The target was an oxo-4-hydroxy-4-carboxy-5-ureidoimidazoline decarboxylase domain-containing protein from Mycobacteriales: MVMHKGIGLERFNSLPRTRAIHALYSCCCSVTWAEKVADGRPYPDRAALLKAAEVELPALSEADRDRLFDSFVRQEFTERTTELLTRLTRERINRLLGPSDGYPEY

The starting binder was an antibody Fv: VH: EVQLVQSGAEVKKPGASVKVSCKASGYTFTNSVFHWVRQAPGQGLEWIGGIDPDLNLTVYRRKFQGRVTMTADTSTSTVYMELSSLRSEDTAVYYCARYSIDSPRAVWGQGTLVTVSS VL: DVQVTQSPSSLSASVGDRVTITCRSSQSLSSEFLPDYLSWYLHKPGKAPQLLIYEASTRASGVPDRFSGSGSGTDFTLTISSLQPEDFATYYCMQNENLPWTFGQGTKVEIK

Predicted structure:
């Protein structure tokens, strides 16, 4: 199987727990966050996954929060807000899942 | 399909400000992030910043911080970039580009030439 | 900033030639689960930049089959399999993994 694009929600929901955690870690580099979001599966739709991911972001440690921002943003910003963090994390989750229906080859 | 139409060319004197508009048409103005990129004569493309109208969130490249303001008017599906304290090196074509949160495919406006000369 | 560097800066080719342009990122764009956020654009003076390839290898809608992207990590390639007269332009790679977006310096493709 060739991994070109996103895996889709159905396949994400079906991943073994360890694989789901690794996929989520690619979106937000916090094991604690990734475990919580993975353990919320199955999600009925993309919006439910995105909401669960957003709800768990405030619990990130300072170190995890800084690491996540550094993975998205290379220049110094005057503000590292929860809104920006949510936006950037949502973008990576959307790319993990790919188009709304996923790609047929997965 | 989203189309982006930008305001017309501007000629400005040093020290002035310019406000460029970018009107989106199509199915979703929401769920979008709009980026501004410029190209000075003989130079490559340079990212200026971006705005997410849904979150009222702006992010500016450090070199433009303090001189650039990006705003959105959801009622007219228009985003704006205002650059103040213009200098001759700000002469460039300014592009807006939009992508949806669900897709990495960007759509670009036609560009707006801003000329700064004394 | 993540820098992307193109090679060559310019080239001359004839209609029908295979053209290859490379882009190198100052840091790896690879991930096990996420695509490489590397795009290729075609740009002609007075026109909007036109997206050709996104996520390193995915052709944008309406882009002819002669355009293809390949590579991963730090090394990426745009290939035009059979150059056409309308393909003379400046080509840019761009990374959008990190803010700020950064563009290669461009490759000008001239028809012999």
């Amino acid at each position: 199987m060739v991994m070109h694009k996103g895996i889709g929600l159905e396949r994400f929901n079906s991943l073994p727990r360890t694989r789901a955690i690794h996929a989520l870690y690619s979106c937000c580099c916090s094991v604690t966050w990734a475990e919580k979001v993975a353990d919320g599966r199955p999600y009925p739709d993309r919006a439910a996954l995105l909401k669960a991911a957003e709800v768990e972001l405030p619990a990130l440690s300072e170190a995890d929060r800084d690491r996540l921002f550094d993975s998205f943003v290379r220049q110094e910003f005057t503000e590292r807000t929860t809104e920006l963090l949510t936006r950037l994390t949502r973008e990576r989750i959307n790319r993990l899942l790919g188009p709304s229906d996923g790609y047929p080859e997965y | 399909e989203v189309q982006l139409v930008q305001s017309g060319a501007e000629v400005k004197k040093p020290g002035a400000s310019v406000k460029v508009s970018c009107k989106a048409s199509g199915y979703t103005f929401t769920n979008s992030v709009f980026h501004w990129v410029r190209q000075a004569p003989g130079q490559g493309l340079e990212w200026i910043g971006g705005i997410d109208p849904d979150l009222n969130l702006t992010v500016y490249r450090r070199k433009f911080q303090g001189r650039v303001t990006m705003t959105a008017d959801t009622s007219t599906s228009t985003v704006y970039m205002e650059l103040s304290s213009l200098r001759s090196e700000d002469t460039a074509v300014y592009y807006c580009a939009r992508y949806s949160i669900d897709s990495p495919r960007a759509v670009w406006g036609q560009g707006t030439l801003v000329t700064v000369s004394s | 900033d993540v820098q992307v560097t193109q090679s060559p800066s310019s080239l001359s080719a004839s209609v029908g030639d295979r053209v290859t342009i490379t882009c190198r990122s100052s840091q790896s764009l690879s991930s096990e689960f996420l695509p490489d956020y590397l795009s290729w654009y075609l740009h002609k003076p007075g026109k909007a930049p036109q997206l050709l390839i996104y996520e390193a290898s995915t052709r944008a809608s309406g882009v002819p089959d002669r355009f293809s992207g390949s590579g991963s990590g730090t090394d990426f390639t745009l290939t035009i399999s059979s150059l056409q007269p309308e393909d003379f332009a400046t080509y840019y790679c761009m990374q959008n993994e990190n803010l700020p977006w950064t563009f290669g310096q461009g490759t000008k493709v001239e028809i012999k």

The site was largely helical and rich in arginine. Binder residues are marked VH or VL, unmarked residues belong to the target, and numbering is sequential along each chain. At the start, CDR-L1 lay against Arg19, His22, Ala23, Ser26, Arg95 and Leu96, CDR-L3 followed the stretch from Ser71 to Gln75, and the VH loops gathered around Arg87. Salt bridges joined VH Asp52 to Arg87, VL Glu32 to Arg19 and VL Glu97 to Arg92.

Each candidate was made from, and compared with, the best design so far, called the parent. All structures and binding effects here were predicted, not measured.

Scoring of VL E97S with VL N98Y placed predicted binding far below the parent's. VL Glu97 had paired with Arg92, and VL Asn98 had hydrogen-bonded to the backbone of Ser71 and Phe72. The candidate could not be placed reliably, so its contacts were unknown. Serine cannot supply the lost charge, and tyrosine may have been too bulky beside that backbone.

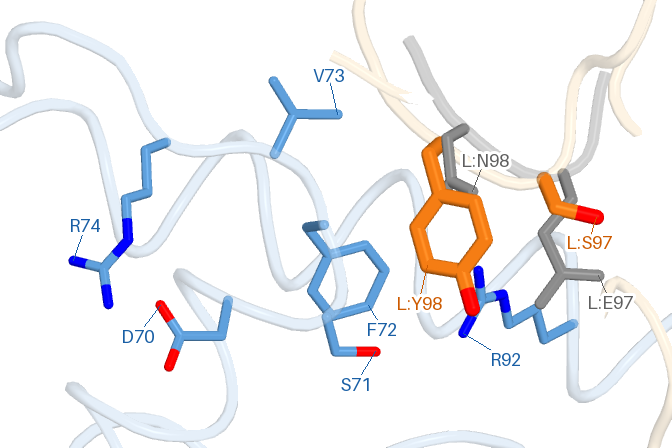
VL E97S and VL N98Y near Ser71, Phe72, Arg74 and Arg92, with old side chains gray, new ones orange and target residues blue. Here and below, any dashes link polar atoms that lie close in one sampled model; the text goes by what most predictions agree on, which may be fewer bonds.

For the candidate with VL F33W and VL P100K, predicted binding improved greatly, and it became the parent. In CDR-L1, VL Trp33 kept the phenylalanine's contacts with Arg19, His22, Ala23 and Leu96 and also reached Ile7, Leu15 and Ser26, suggesting that the larger ring filled this patch better. In CDR-L3, VL Lys100 still touched Gln75, and added packing against Phe77 and a hydrogen bond to the Glu76 backbone. The pose shifted, trading VH framework hydrogen bonds to Gln75 for bonds from VH Asn31 to Arg90 and VH Tyr99 to Arg95. Neither mutation could be credited alone.

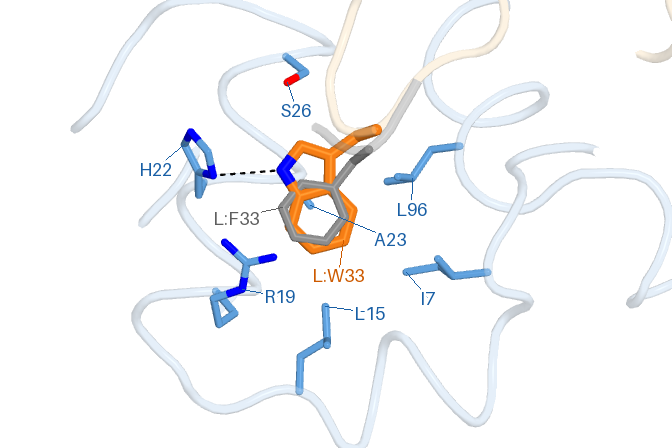
VL F33W among Ile7, Leu15, Arg19, His22, Ala23, Ser26 and Leu96.

Given VH L55D and VH D102S, the model expected greatly diminished binding and found no dependable pose. VH Leu55 in CDR-H2 had rested on Glu83 and Arg87, while VH Asp102 in CDR-H3 had formed a salt bridge with Arg90 and a hydrogen bond to Asn94. The pair thus put an acid beside a target acid and removed one from an arginine, either of which could have been costly.

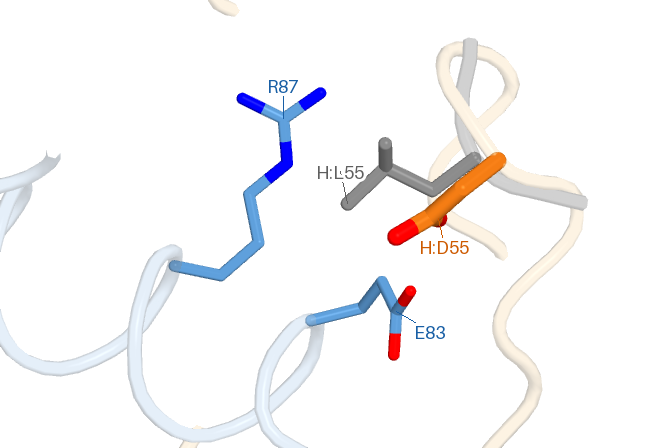
VH L55D laid onto the parent's pose beside Glu83 and Arg87.

With VL S31Y and VL E55R, predicted binding went down sharply. VL Ser31 had bonded to Lys5 through its backbone, and VL Glu55 in CDR-L2 had engaged His4 and formed a salt bridge with Arg95. No trustworthy complex emerged. Repulsion between the new arginine and this basic patch was plausible, though the tyrosine may also have contributed.

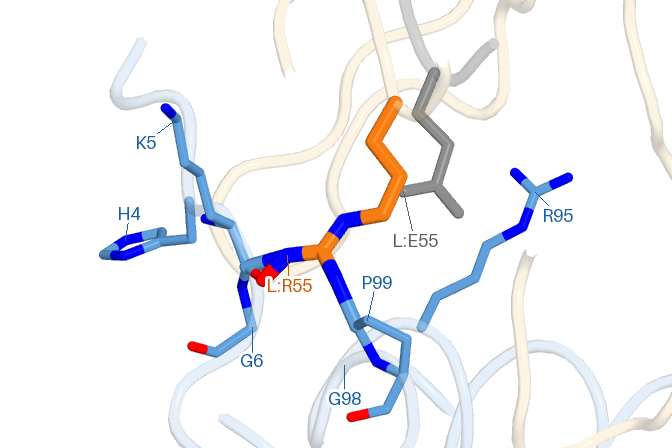
VL E55R near His4, Lys5, Arg95 and Pro99.

The binder bearing VH L57I, VH D102I and VH S103R was predicted to stick far worse than the parent, and its placement was uncertain. VH Leu57 had touched Leu84, whereas VH Ser103 had no steady partner. Isoleucine could not replace the polar bonds from VH Asp102 to Arg90 and Asn94, and an added arginine probably suited this basic surface poorly.

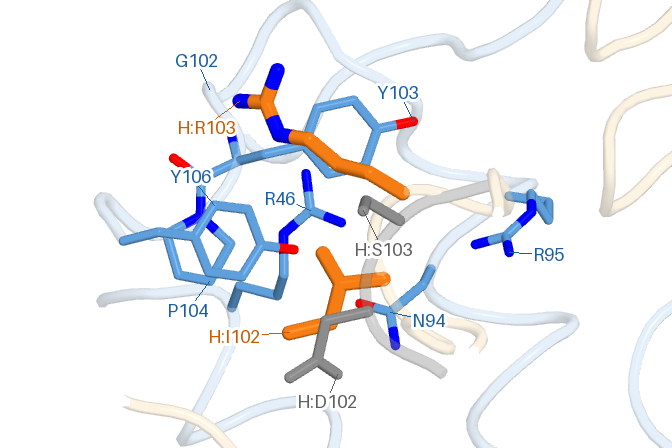
VH D102I and VH S103R laid onto the parent's pose near Arg46, Asn94, Arg95 and Tyr103.

Scoring put VL W33L with VL L99Q far below the parent in predicted binding, without a reliable pose. Leucine was probably too small to cover the tryptophan's patch around Ile7, Ala23 and Leu96. Glutamine, meanwhile, brought a polar group to where VL Leu99 had lain against Arg87 and Leu88.

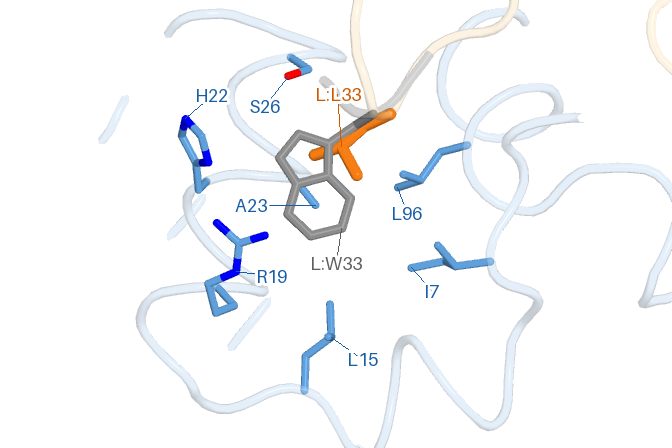
VL W33L laid onto the parent's pose among Ile7, Leu15, His22 and Leu96.

For the VL L34T and VL E55W candidate, computed binding deteriorated severely. VL Leu34 had nestled among Ser26, Arg92, Arg95 and Leu96, but the shorter threonine reached only Arg95. VL Trp55 lay on Pro99, giving up the glutamate's bonds to His4 and Arg95. The pose moved and VH Tyr99 also let go of Arg95, so a looser hold around that arginine was a likely cause.

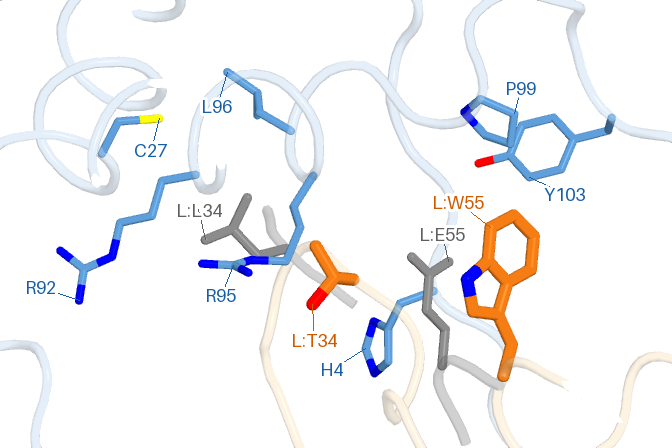
VL L34T and VL E55W with His4, Arg92, Arg95, Leu96 and Pro99.

Given VH D52Y, VL N98L and VL K100A, the model expected diminished binding. In a shifted pose, VH Tyr52 touched Leu84 in place of the salt bridge to Arg87. VL Leu98 kept Leu88 but lost the asparagine's packing with Val73 and Phe77 and its hydrogen bond to Arg92. VL Ala100 met only Phe72, without the lysine's bond to Glu76. Nonpolar contact apparently did not repay the polar bonds lost.

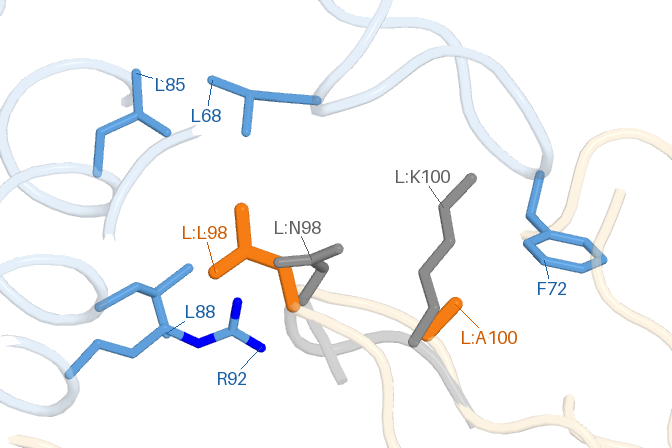
VL N98L and VL K100A near Phe72, Leu88 and Arg92, with the parent laid onto the new pose.

With VL W33F and VL N98L, predicted binding went down. Phenylalanine retreated to its original footprint, releasing Ile7, Leu15 and Ser26. VL Leu98 lay against Arg87, Leu88 and Glu91, but its side chain could not hydrogen-bond to Arg92. The result fitted a preference for the larger ring, the amide or both.

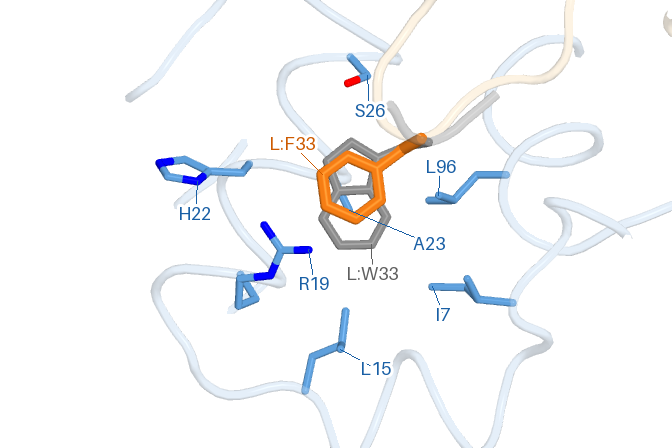
VL W33F among Ile7, Leu15, Arg19, His22, Ser26 and Leu96.

The binder bearing VH D102H and VL W33I was expected to hold the target far less well than the parent, and had no settled pose. Histidine lacks the negative charge that had paired VH Asp102 with Arg90, and branched isoleucine offers nothing like the flat face of tryptophan. Contacts on both chains were probably weakened together.

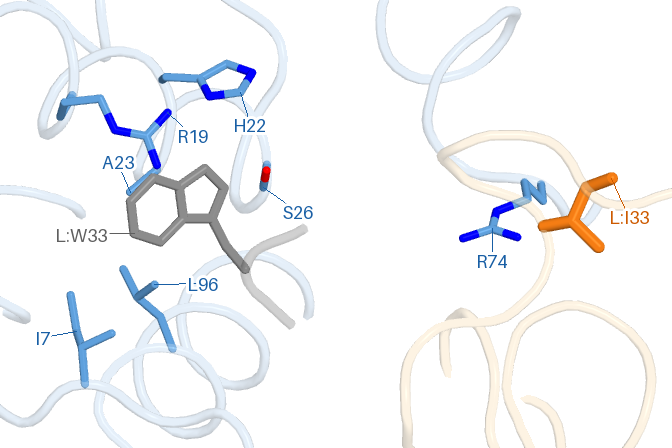
VL W33I laid onto the parent's pose near Arg19, His22, Ala23 and Leu96.

Scoring of VH L55N with VL L99E placed predicted binding far below the parent's. The binder shifted, with VH Asn55 only grazing Glu91 and VL Glu99 touching Met1 and bonding to its backbone. Both leucines had flanked Arg87, which suggested that these positions were better used for packing along the arginine's hydrocarbon stem than for polar groups.

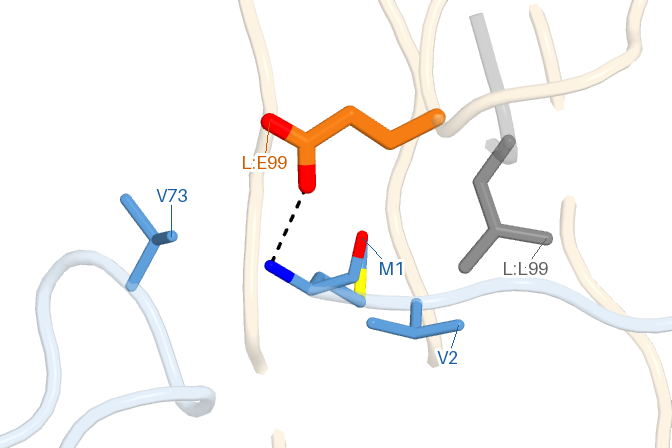
VL L99E near Met1, Val2 and Val73, with the parent laid onto the new pose.

For the candidate with VH I101L, VL W33F and VL N98L, modelled binding deteriorated. VH Leu101 kept Arg87 and Arg90, lost Glu91 and gained a backbone hydrogen bond to Asn94 as the pose moved. VL Phe33 again covered the smaller patch, and VL Leu98 touched only Arg87. The VH mutation thus failed to rescue the VL pair, despite a new salt bridge from VH Arg98 to Glu105.

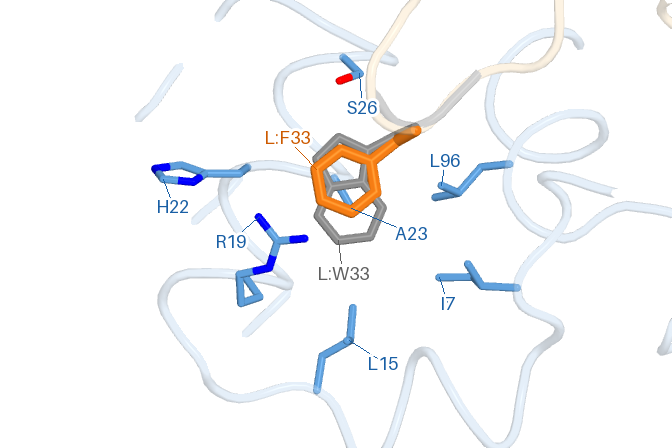
VL W33F with Ile7, Leu15, His22, Ala23, Ser26 and Leu96.

Given VH D102R and VL K100N, the model expected much weaker binding and could not position the binder with confidence. The first mutation reversed a charge facing Arg90, probably turning attraction into repulsion. The second shortened the side chain that had reached Gln75, Phe77 and the Glu76 backbone.

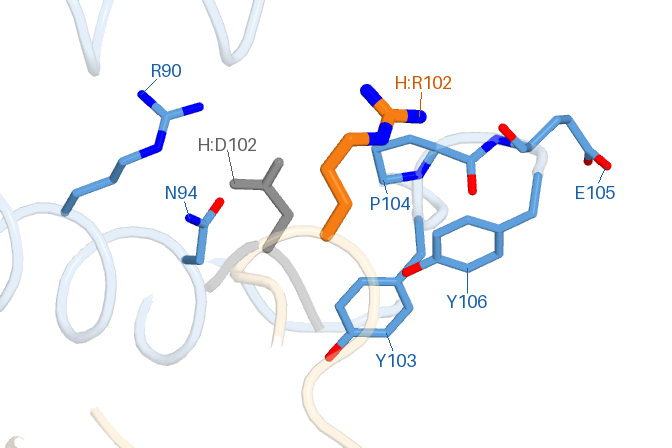
VH D102R laid onto the parent's pose near Arg90, Asn94 and Glu105.

With VH S103N, VL Y37P and VL T102Y, predicted binding went up, and this candidate became the parent. VL Pro37 touched Arg95 as the tyrosine had. From positions previously without steady contacts, VH Asn103 brushed Pro99 and Asp101, and VL Tyr102 brushed Glu76. These light touches hardly explained the gain. Proline may have helped shape CDR-L1, since VL Pro35 gained packing with Lys5 and a backbone hydrogen bond to Arg95, although VH Tyr99 lost its own bond to that arginine.

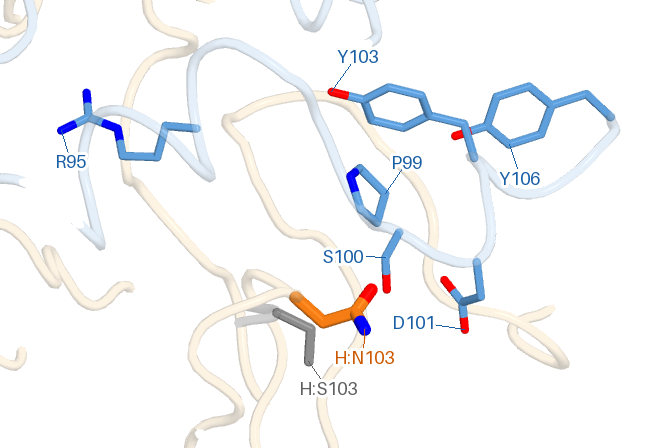
VH S103N near Pro99, Ser100 and Asp101.

The binder bearing VH I101P and VH N103S was predicted to stick better than the parent, and replaced it. VH Ile101 had leaned on Arg87 and Arg90 and bonded through its backbone to Asn94. Proline instead packed against Asn94 and made a backbone-to-backbone hydrogen bond with Ser100, a partner the VH Asp102 backbone gave up. The restored VH Ser103 only skimmed Asp101, while VL gained hydrogen bonds to Arg74, Glu76 and Tyr106. A stiffer CDR-H3 might have favored this arrangement, but the proline was not tested alone.

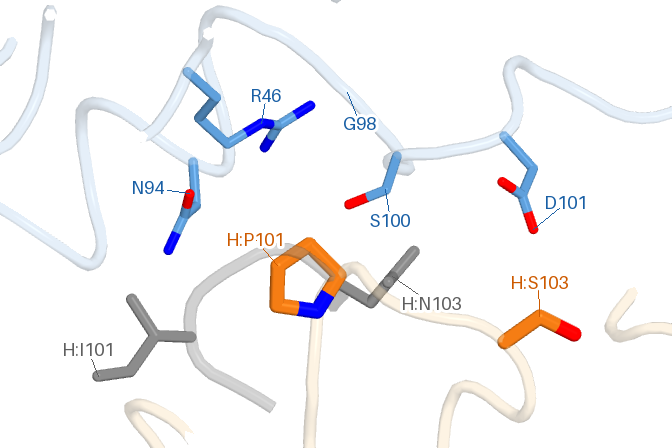
VH I101P and VH N103S near Asn94, Ser100 and Asp101, with the parent laid onto the new pose.

Scoring put VH P101I with VL L34I below the parent in predicted binding. VH Ile101 returned to Arg87 and its backbone bond with Asn94, while CDR-H2 lost packing at Glu83 and Thr86. VL Ile34 kept Ser26, Arg95 and Leu96 but missed Arg92. Either the freer loop or isoleucine's different branching could have been responsible.

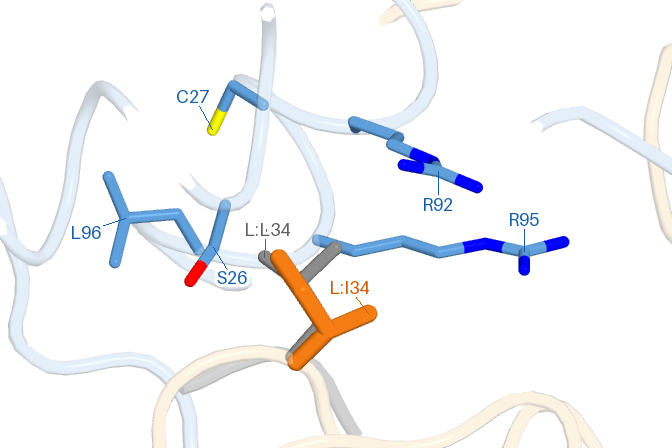
VL L34I among Ser26, Cys27, Arg92, Arg95 and Leu96.

The best design overall carried VH I101P with VL F33W, Y37P, P100K and T102Y. It had a confidently modelled interface and was predicted to bind far better than the start.

Its sequence was: VH: EVQLVQSGAEVKKPGASVKVSCKASGYTFTNSVFHWVRQAPGQGLEWIGGIDPDLNLTVYRRKFQGRVTMTADTSTSTVYMELSSLRSEDTAVYYCARYSPDSPRAVWGQGTLVTVSS VL: DVQVTQSPSSLSASVGDRVTITCRSSQSLSSEWLPDPLSWYLHKPGKAPQLLIYEASTRASGVPDRFSGSGSGTDFTLTISSLQPEDFATYYCMQNENLKWYFGQGTKVEIK

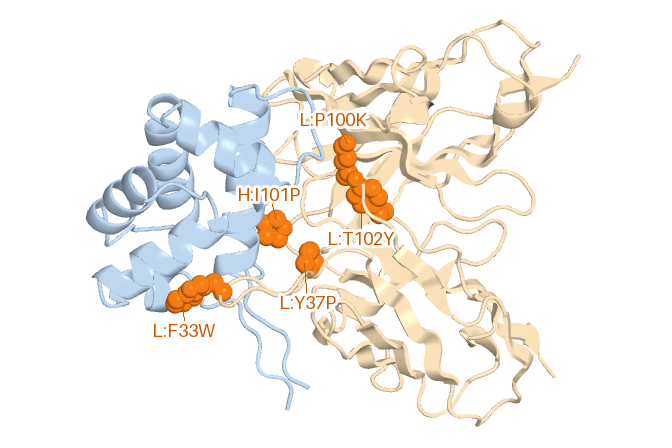
The whole final complex, with the target pale blue, the binder pale orange and side chains that differ from the start as orange spheres.

Because mutations always came in groups, preferences at single positions remained inferences. In CDR-L1, the predictions favored a broad aromatic ring, VL Trp33, against Leu15, His22, Ala23 and Leu96, with VL Leu34, VL Pro35 and VL Pro37 around Arg95. In CDR-L3, they favored hydrogen-bonding side chains near Glu76, namely VL Asn98, VL Lys100 and VL Tyr102. In CDR-H3, they favored VH Pro101 and VH Asp102, both of which ended up bonded to Ser100.

The target's arginines appeared to want both charge pairing and nonpolar cover. The best design kept VH Asp52, VL Glu32 and VL Glu97 opposite Arg87, Arg19 and Arg92, and surrounded Arg87 with VH Leu55, VH Leu57 and VL Leu99. The predictions argued against shrinking VL Trp33, making interface leucines polar, putting leucine or tyrosine in place of VL Asn98, and removing or reversing interface acids, particularly VH Asp102 and VL Glu55.